Nanobody design against a Bifurcata galectin

This site, on a galectin from Bifurcata, asks a binder to cover a mostly β-strand surface that mixes nonpolar side chains, charged ones and exposed backbone. The nonpolar groups need shielding from water, while any polar group buried along with them needs a new partner. All structures and binding outcomes here come from computation, not measurement.

Target sequence: MECGVVATHLKVCPGEAVQVEGKILPGCKGFEVNLGKNCENLVLHFNPRFDCKGDANTIVCNSRRDGVWEDEERDTHFPFEQDSNFKVSFTFDTSEIKVKLEDGHEIPFPNRLGLDVLEYVAVEGDFKIQVLRFA

Starting nanobody (VHH): EVQLQESGGGLVQAGGSLRLSCAASGSISRINERGWYRQAPGKQREVVAVILRNGATVYVDSVKGRFTISRDNAKNTVYLQMNSLKPEDTAVYYCNVYLRGPRDYEEWGKGTLVTVSS

Predicted starting complex, target first:
């Protein structure tokens, strides 16, 4: 995974944000940003899909608890283009993570696991990370 | 208001090591994040490593296990220890500071060239 990043031992507290910038690669089928305690316990799996797993131009969000995926939520507002730079921001709170897309669209996702701190962030897939901010 | 001065770049053979330094002066008391970025010829600048106010460190996958970011708060200096260097690490390395507030503040160094020969 030459293009990605895995951040551990973080202390992202309620009211703080994670900001991700990078390049969506040519021919990208999808990418993901995962936020939580570890890879098996995610408050948010944020997965824009251009063309994969039966989805086209759809943002799929889910949570993961002890390695088990929970219920998917989908948003068809899809302001992403292959072979282009993009920014996304994740504001963490005890009740939800709020995803803010570059065009101003916001996606709330419930904090189903009830975490009060994010310790883990990973960016994976056909997205080359260029900037990672922990605000 | 914050001024950054990088040092430690140069030419090194593959497998070698370099240590970059970034001294900061000026108003430093509320810096949230300090880091190293790099830009190879013909490519966009990309994050290499960051160190957070609480001491947590983050590395991109391509350098993890080879590079170590650290700091000396008394000297207001951030370091990048680069071991097991590869030709793909050849780039201009930039120091960065980031401050969250009512208005975000960011400052970049001028860059230091690292060339890794095969």
């Amino acid at each position: 995974m030459e293009c990605g990043v895995v951040a551990t031992h973080l202390k992202v507290c309620p009211g703080e944000a994670v900001q991700v910038e990078g390049k969506i690669l040519p021919g990208c089928k999808g990418f993901e940003v995962n936020l939580g305690k570890n890879c098996e316990n995610l408050v948010l799996h944020f997965n824009p899909r251009f063309d994969c797993k039966g989805d086209a131009n759809t943002i799929v969000c889910n949570s993961r608890r002890d390695g088990v995926w929970e219920d998917e939520e989908r948003d068809t507002h899809f302001p992403f283009e292959q072979d282009s730079n993009f920014k996304v921001s994740f504001t963490f709170d005890t009740s939800e993570i709020k995803v803010k897309l570059e065009d101003g669209h916001e996606i709330p996702f419930p904090n189903r696991l009830g975490l009060d701190v994010l310790e883990y962030v990973a960016v994976e897939g056909d997205f080359k990370i260029q900037v990672l901010r922990f605000a | 208001e914050v001024q950054l001065q990088e040092s430690g770049g140069g030419l090194v053979q593959a497998g070698g090591s370099l240590r970059l330094s970034c001294a900061a002066s000026g108003s430093i008391s509320r810096i949230n994040e300090r880091g190293w970025y790099r830009q190879a010829p013909g490519k966009q600048r990309e994050v290499v490593a960051v160190i957070l106010r609480n001491g947590a460190t983050v590395y991109v996958d391509s350098v993890k296990g080879r590079f170590t970011i650290s700091r000396d708060n008394a000297k207001n200096t951030v370091y990048l220890q680069m071991n097991s260097l590869k030709p793909e690490d050849t780039a201009v390395y930039y120091c960065n500071v980031y401050l969250r507030g009512p208005r975000d503040y960011e400052e970049w160094g001028k860059g230091t060239l690292v060339t890794v020969s095969s």

Numbering runs sequentially along each chain, with no antibody scheme. In the starting model, binder E33, Y37, N96, Y98 and E106 surround target R133. Binder L52 and V58 lie against target F134, while framework residues pair with target backbone at Q130 and G4. Each step edits the incumbent, the best design so far, and is compared with it.

Step 1. Swapped into the incumbent, Y98→W in CDR3 leaves predicted binding about the same. Both rings rest against target R133, so either aromatic seems able to support the arginine. Binder V58 loses contact with target F134. The edit is not kept.

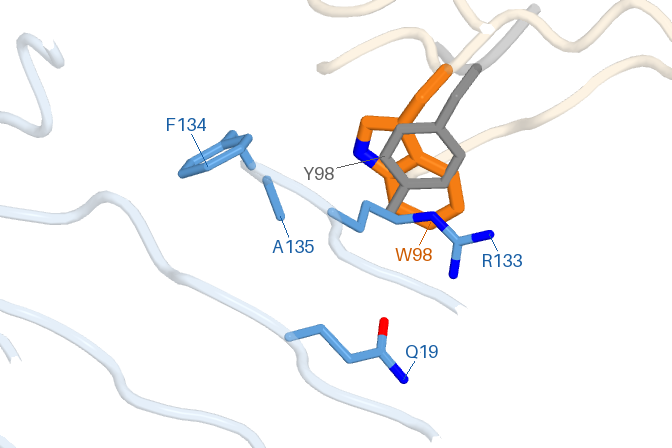
Y98→W near target R133 and F134, with the old side chain gray, the new one orange and target residues blue. Dashes in these pictures mark polar contacts in a single prediction; the discussion ignores those that don't recur across predictions.

Step 2. What E106→G does in CDR3 is sharply reduce predicted binding. The glutamate forms a salt bridge with target R133, whereas glycine makes no lasting contact. A new hydrogen bond from binder N32 to the target F134 backbone evidently cannot replace the charge pair.

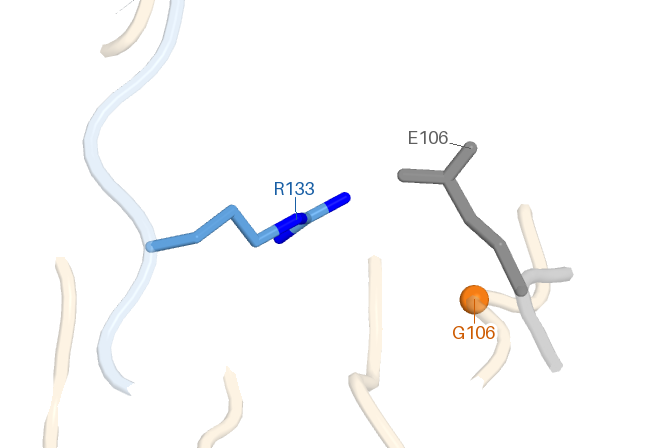
E106→G beside target R133.

Step 3. The E106→F variant is predicted to bind far worse. Phenylalanine offers bulk but no negative charge for target R133, and the model finds no reliable pose. As with glycine, the missing salt bridge is a likely cause.

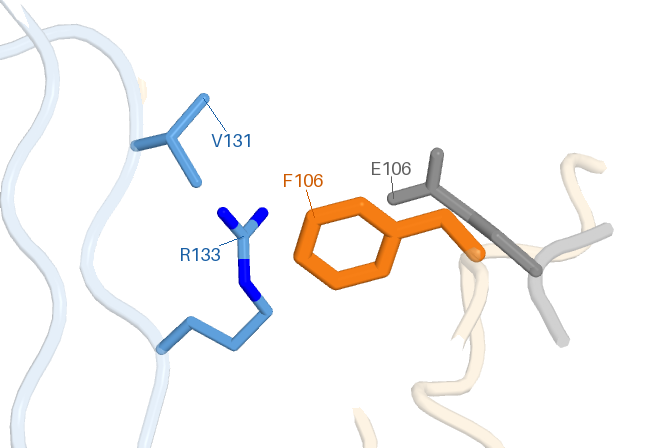
E106→F with target V131 and R133.

Step 4. In the incumbent's CDR1, E33→D severely impairs predicted binding. E33 lies along target R133, forms a salt bridge with it and hydrogen-bonds to the target F134 backbone. The variant's placement is uncertain. Aspartate keeps the charge but is one carbon shorter, perhaps too short to serve both partners.

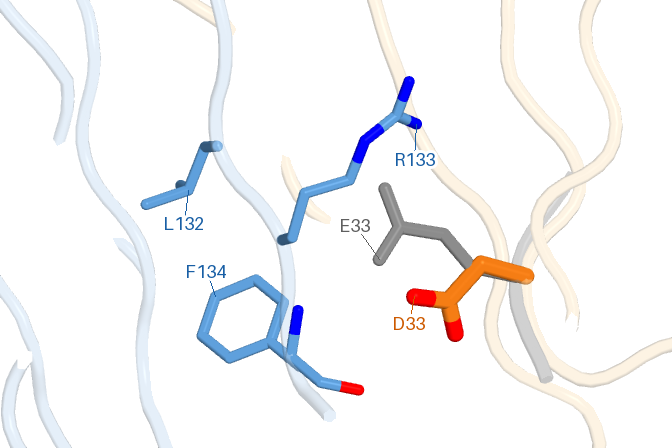
E33→D laid onto the earlier design's pose, near target L132, R133 and F134.

Step 5. The effect of D104→F in CDR3 is to reduce predicted binding. The aspartate has no stable target contact, while the ring reaches target A135. Binder N32 gains a hydrogen bond to the target F134 backbone, and binder V58 loses touch with that residue. The added contacts may not repay the removal of an acid.

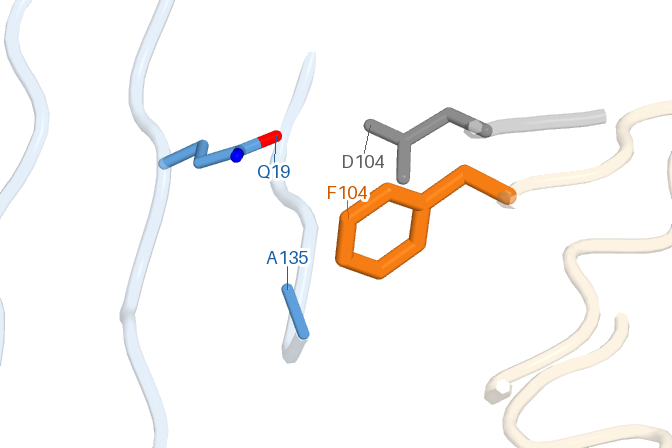
D104→F near target Q19 and A135.

Step 6. The Y59→W variant, edited in CDR2, is expected to bind much worse. The tyrosine only grazes target V5 and V6, yet with tryptophan no dependable pose emerges. So light a contact does not explain the loss, though the larger ring might disturb the nanobody itself.

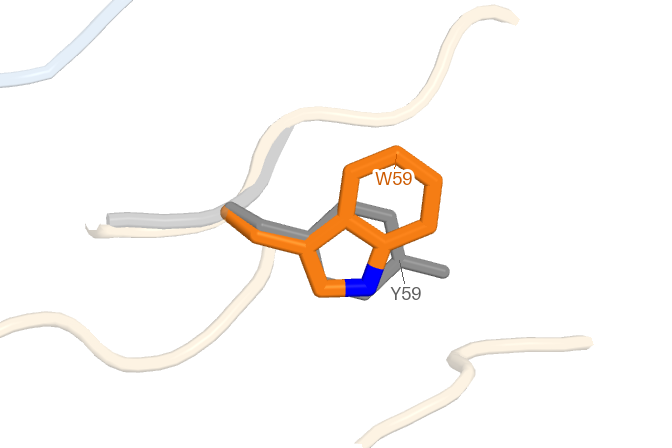
Y59→W, with no target residue close enough to be drawn.

Step 7. Introduced into CDR3, R100→E greatly impairs predicted binding. The arginine sits against target A135 and hydrogen-bonds to its backbone, while glutamate holds no steady contact. Reversing the charge removes a hydrogen-bond donor and may also bring repulsion from nearby target E16.

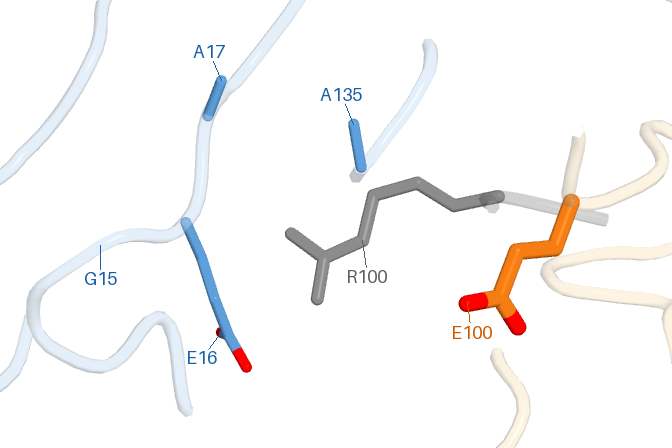
R100→E near target E16 and A135.

Step 8. What R100→I does is lower predicted binding, though less drastically. Isoleucine still touches target A135 but cannot hydrogen-bond to it, and binder N32 picks up a bond to the target F134 backbone. A neutral side chain presumably avoids repulsion without supplying arginine's polar interactions.

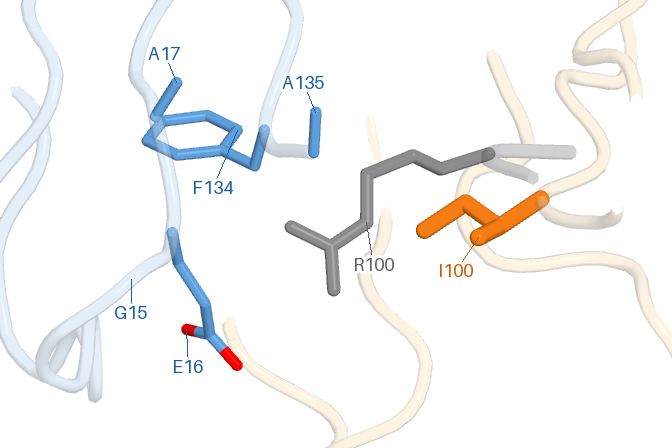
R100→I near target E16, F134 and A135.

Step 9. The L52→A variant, edited in CDR2, binds far worse in the prediction. Leucine covers target F134, which alanine hardly reaches. Binder V50 and N32 gain contacts with F134, and binder A56 with target L10, but these apparently cannot make up for the lost nonpolar cover.

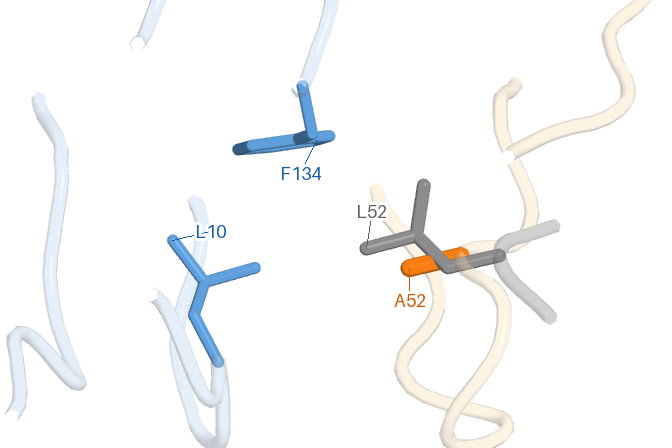
L52→A with target L10 and F134.

Step 10. Placed in the incumbent's CDR2, A56→Y badly impairs predicted binding. The alanine methyl fits against target H9, and the tyrosine variant cannot be positioned with confidence. There may be no room for a ring against this target loop.

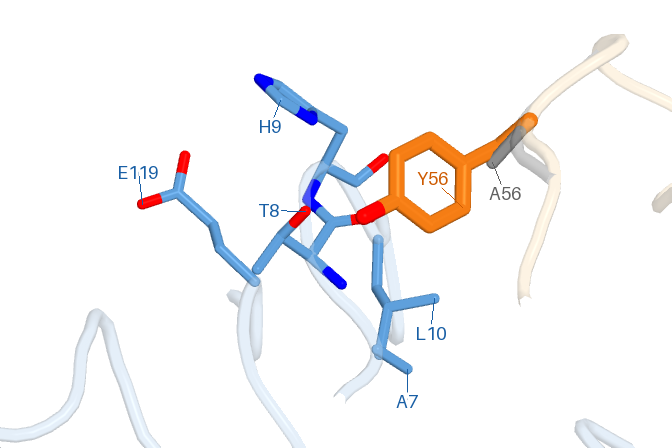
A56→Y laid onto the earlier design's pose, near target T8, H9 and L10.

Step 11. The result of E33→R is weaker predicted binding. The nanobody adopts a different pose, in which the arginine touches target V6 and hydrogen-bonds to its backbone, replacing the glutamate's contacts with target R133 and F134. A positive charge facing R133 plausibly disfavors the original arrangement.

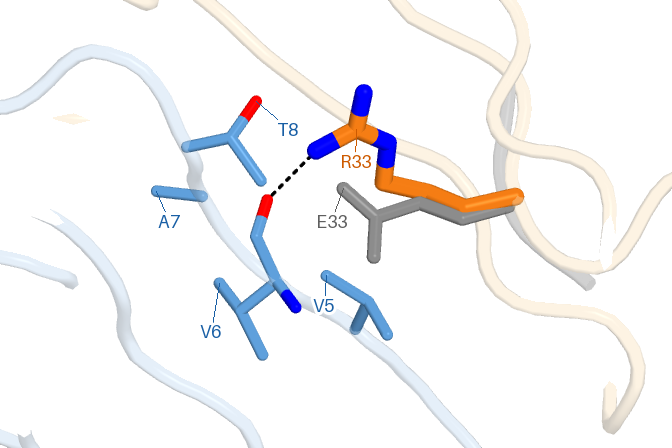
E33→R with the old binder laid onto the new pose, near target V5, V6 and A7.

Step 12. The R100→F variant is predicted to bind worse. Like isoleucine, phenylalanine keeps the contact with target A135 and loses the backbone hydrogen bond. Together, the substitutions suggest that this position needs arginine's charged, hydrogen-bonding tip as well as its bulk.

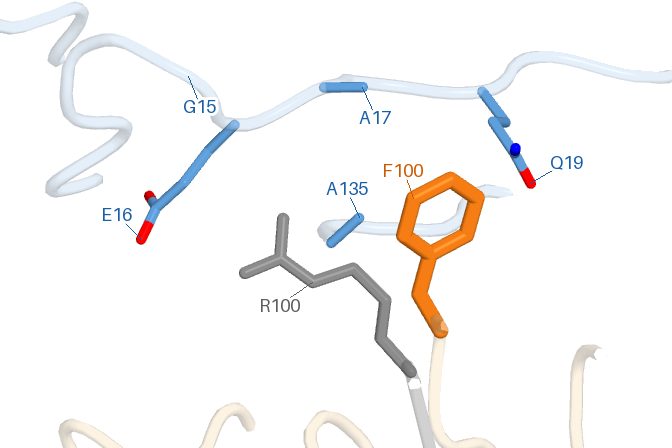
R100→F near target E16, Q19 and A135.

Step 13. Swapped into the incumbent, E33→V strongly impairs predicted binding. Valine's side chain can neither pair with target R133 nor accept a hydrogen bond from the target F134 backbone, and the complex has no well-defined pose. Nonpolar contact alone seems inadequate here.

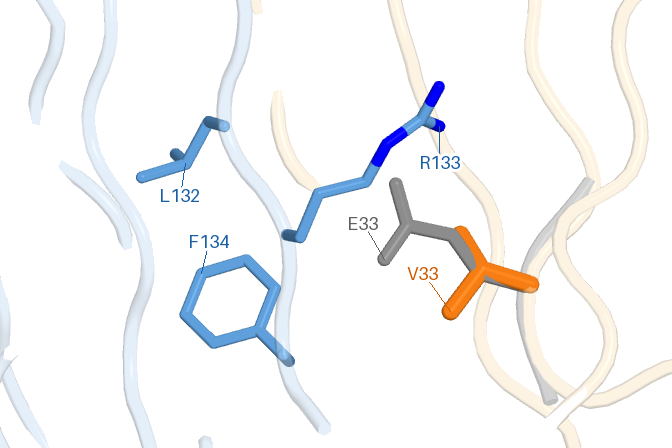
E33→V laid onto the earlier design's pose, near target L132, R133 and F134.

Step 14. What D104→E does is boost predicted binding. Neither acid touches the target consistently, and two contacts disappear: binder Y37 with target V131, and binder V58 with target F134. These changes do not explain the gain. Given the phenylalanine result, a longer acid may help through electrostatics or the shape of CDR3. This variant becomes the incumbent.

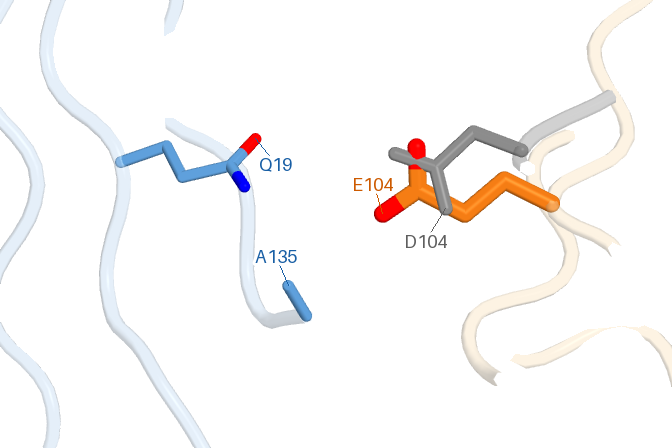
D104→E near target Q19 and A135.

Step 15. The E106→D variant, built on the new incumbent, is expected to bind worse. The salt bridge to target R133 survives, and binder Y37 and S62 gain contacts with target V131 and E2, respectively. Keeping the charge probably explains why the loss is milder than with glycine or phenylalanine, while the shorter reach may strain the pairing.

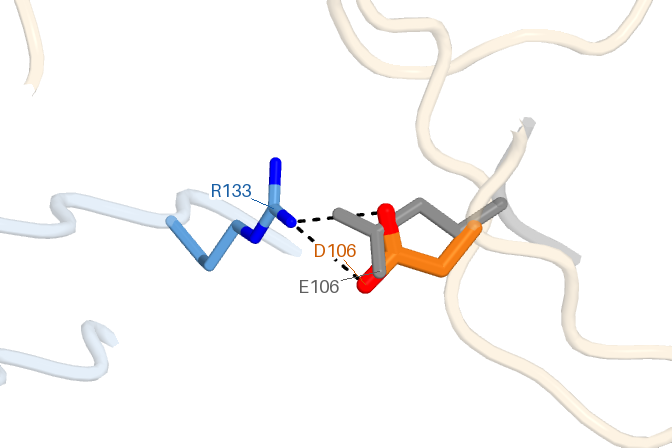
E106→D beside target R133.

Step 16. Added to the incumbent, A56→V heavily impairs predicted binding. Valine touches target H9 just as alanine does. Binder Y37 regains target V131, but binder R100 loses a contact it has with target E16 in the incumbent. Taken with the tyrosine result, this suggests a tight spot where even modest bulk shifts the interface.

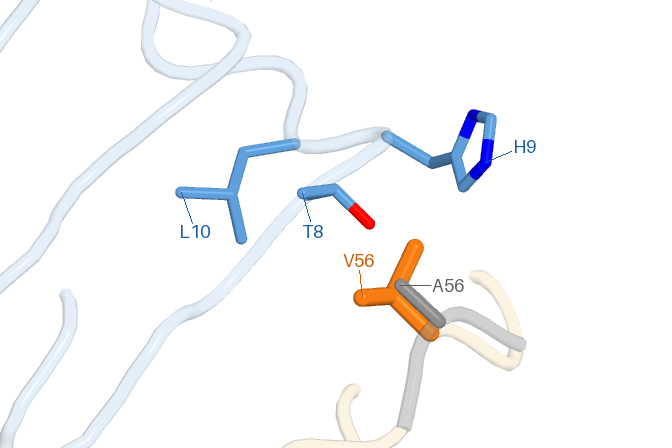
A56→V with target T8, H9 and L10.

Step 17. The effect of V58→I in CDR2 is to boost predicted binding. The incumbent's valine touches only target A7, whereas isoleucine spans A7 and F134. Binder E33 also settles against target F134, and binder V60 against target I129. The extra carbon probably fills a nonpolar gap while preserving the branched shape. This variant becomes the incumbent.

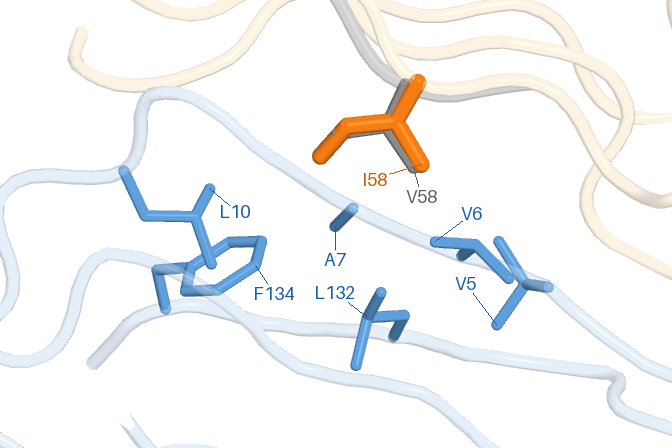
V58→I among target A7, L10, L132 and F134.

Step 18. The E33→Y variant is predicted to bind far worse. The incumbent's glutamate lies against target R133 and F134, bridging the charge of one and the backbone of the other. With tyrosine, no trustworthy pose is found. A bulky, neutral ring seems unable to stand in for that carboxylate.

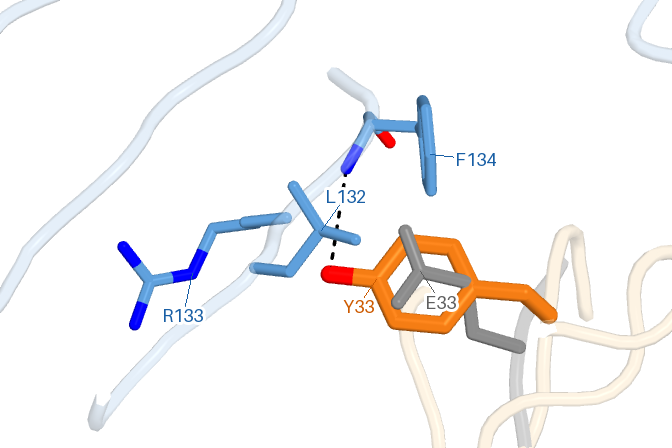
E33→Y near target L132, R133 and F134.

The best design overall is the step 17 incumbent, carrying V58→I + D104→E, and it is predicted to bind far better than the start.

Final sequence: EVQLQESGGGLVQAGGSLRLSCAASGSISRINERGWYRQAPGKQREVVAVILRNGATIYVDSVKGRFTISRDNAKNTVYLQMNSLKPEDTAVYYCNVYLRGPREYEEWGKGTLVTVSS

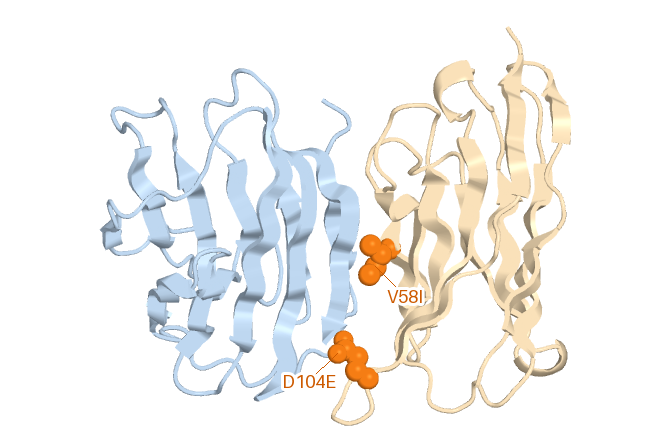
The final complex, with the target pale blue, the binder pale orange and side chains that differ from the start as orange spheres.

The predictions favor a binder that meets target R133 with glutamates at both 33 and 106, supported by an aromatic at 98, either tyrosine or tryptophan. Target F134 calls for aliphatic cover from binder L52 and I58. Arginine is preferred at 100, where in the final model it touches target A135 and forms a salt bridge with target E16. Glutamate is favored at 104 despite making no steady contact.

The final model also rests on framework positions that no step tests. Binder V47 and D61 make backbone hydrogen bonds with target Q130 and G4, respectively. Binder Q44 hydrogen-bonds to target N85 and Q130, and binder E46 pairs with target K128.

The predictions disfavor shortening or neutralizing either glutamate at target R133, and reversing the charge at binder 33 or 100. They also argue against trimming L52, enlarging A56, putting tryptophan at 59, and trading the charged side chains at 100 or 104 for nonpolar ones.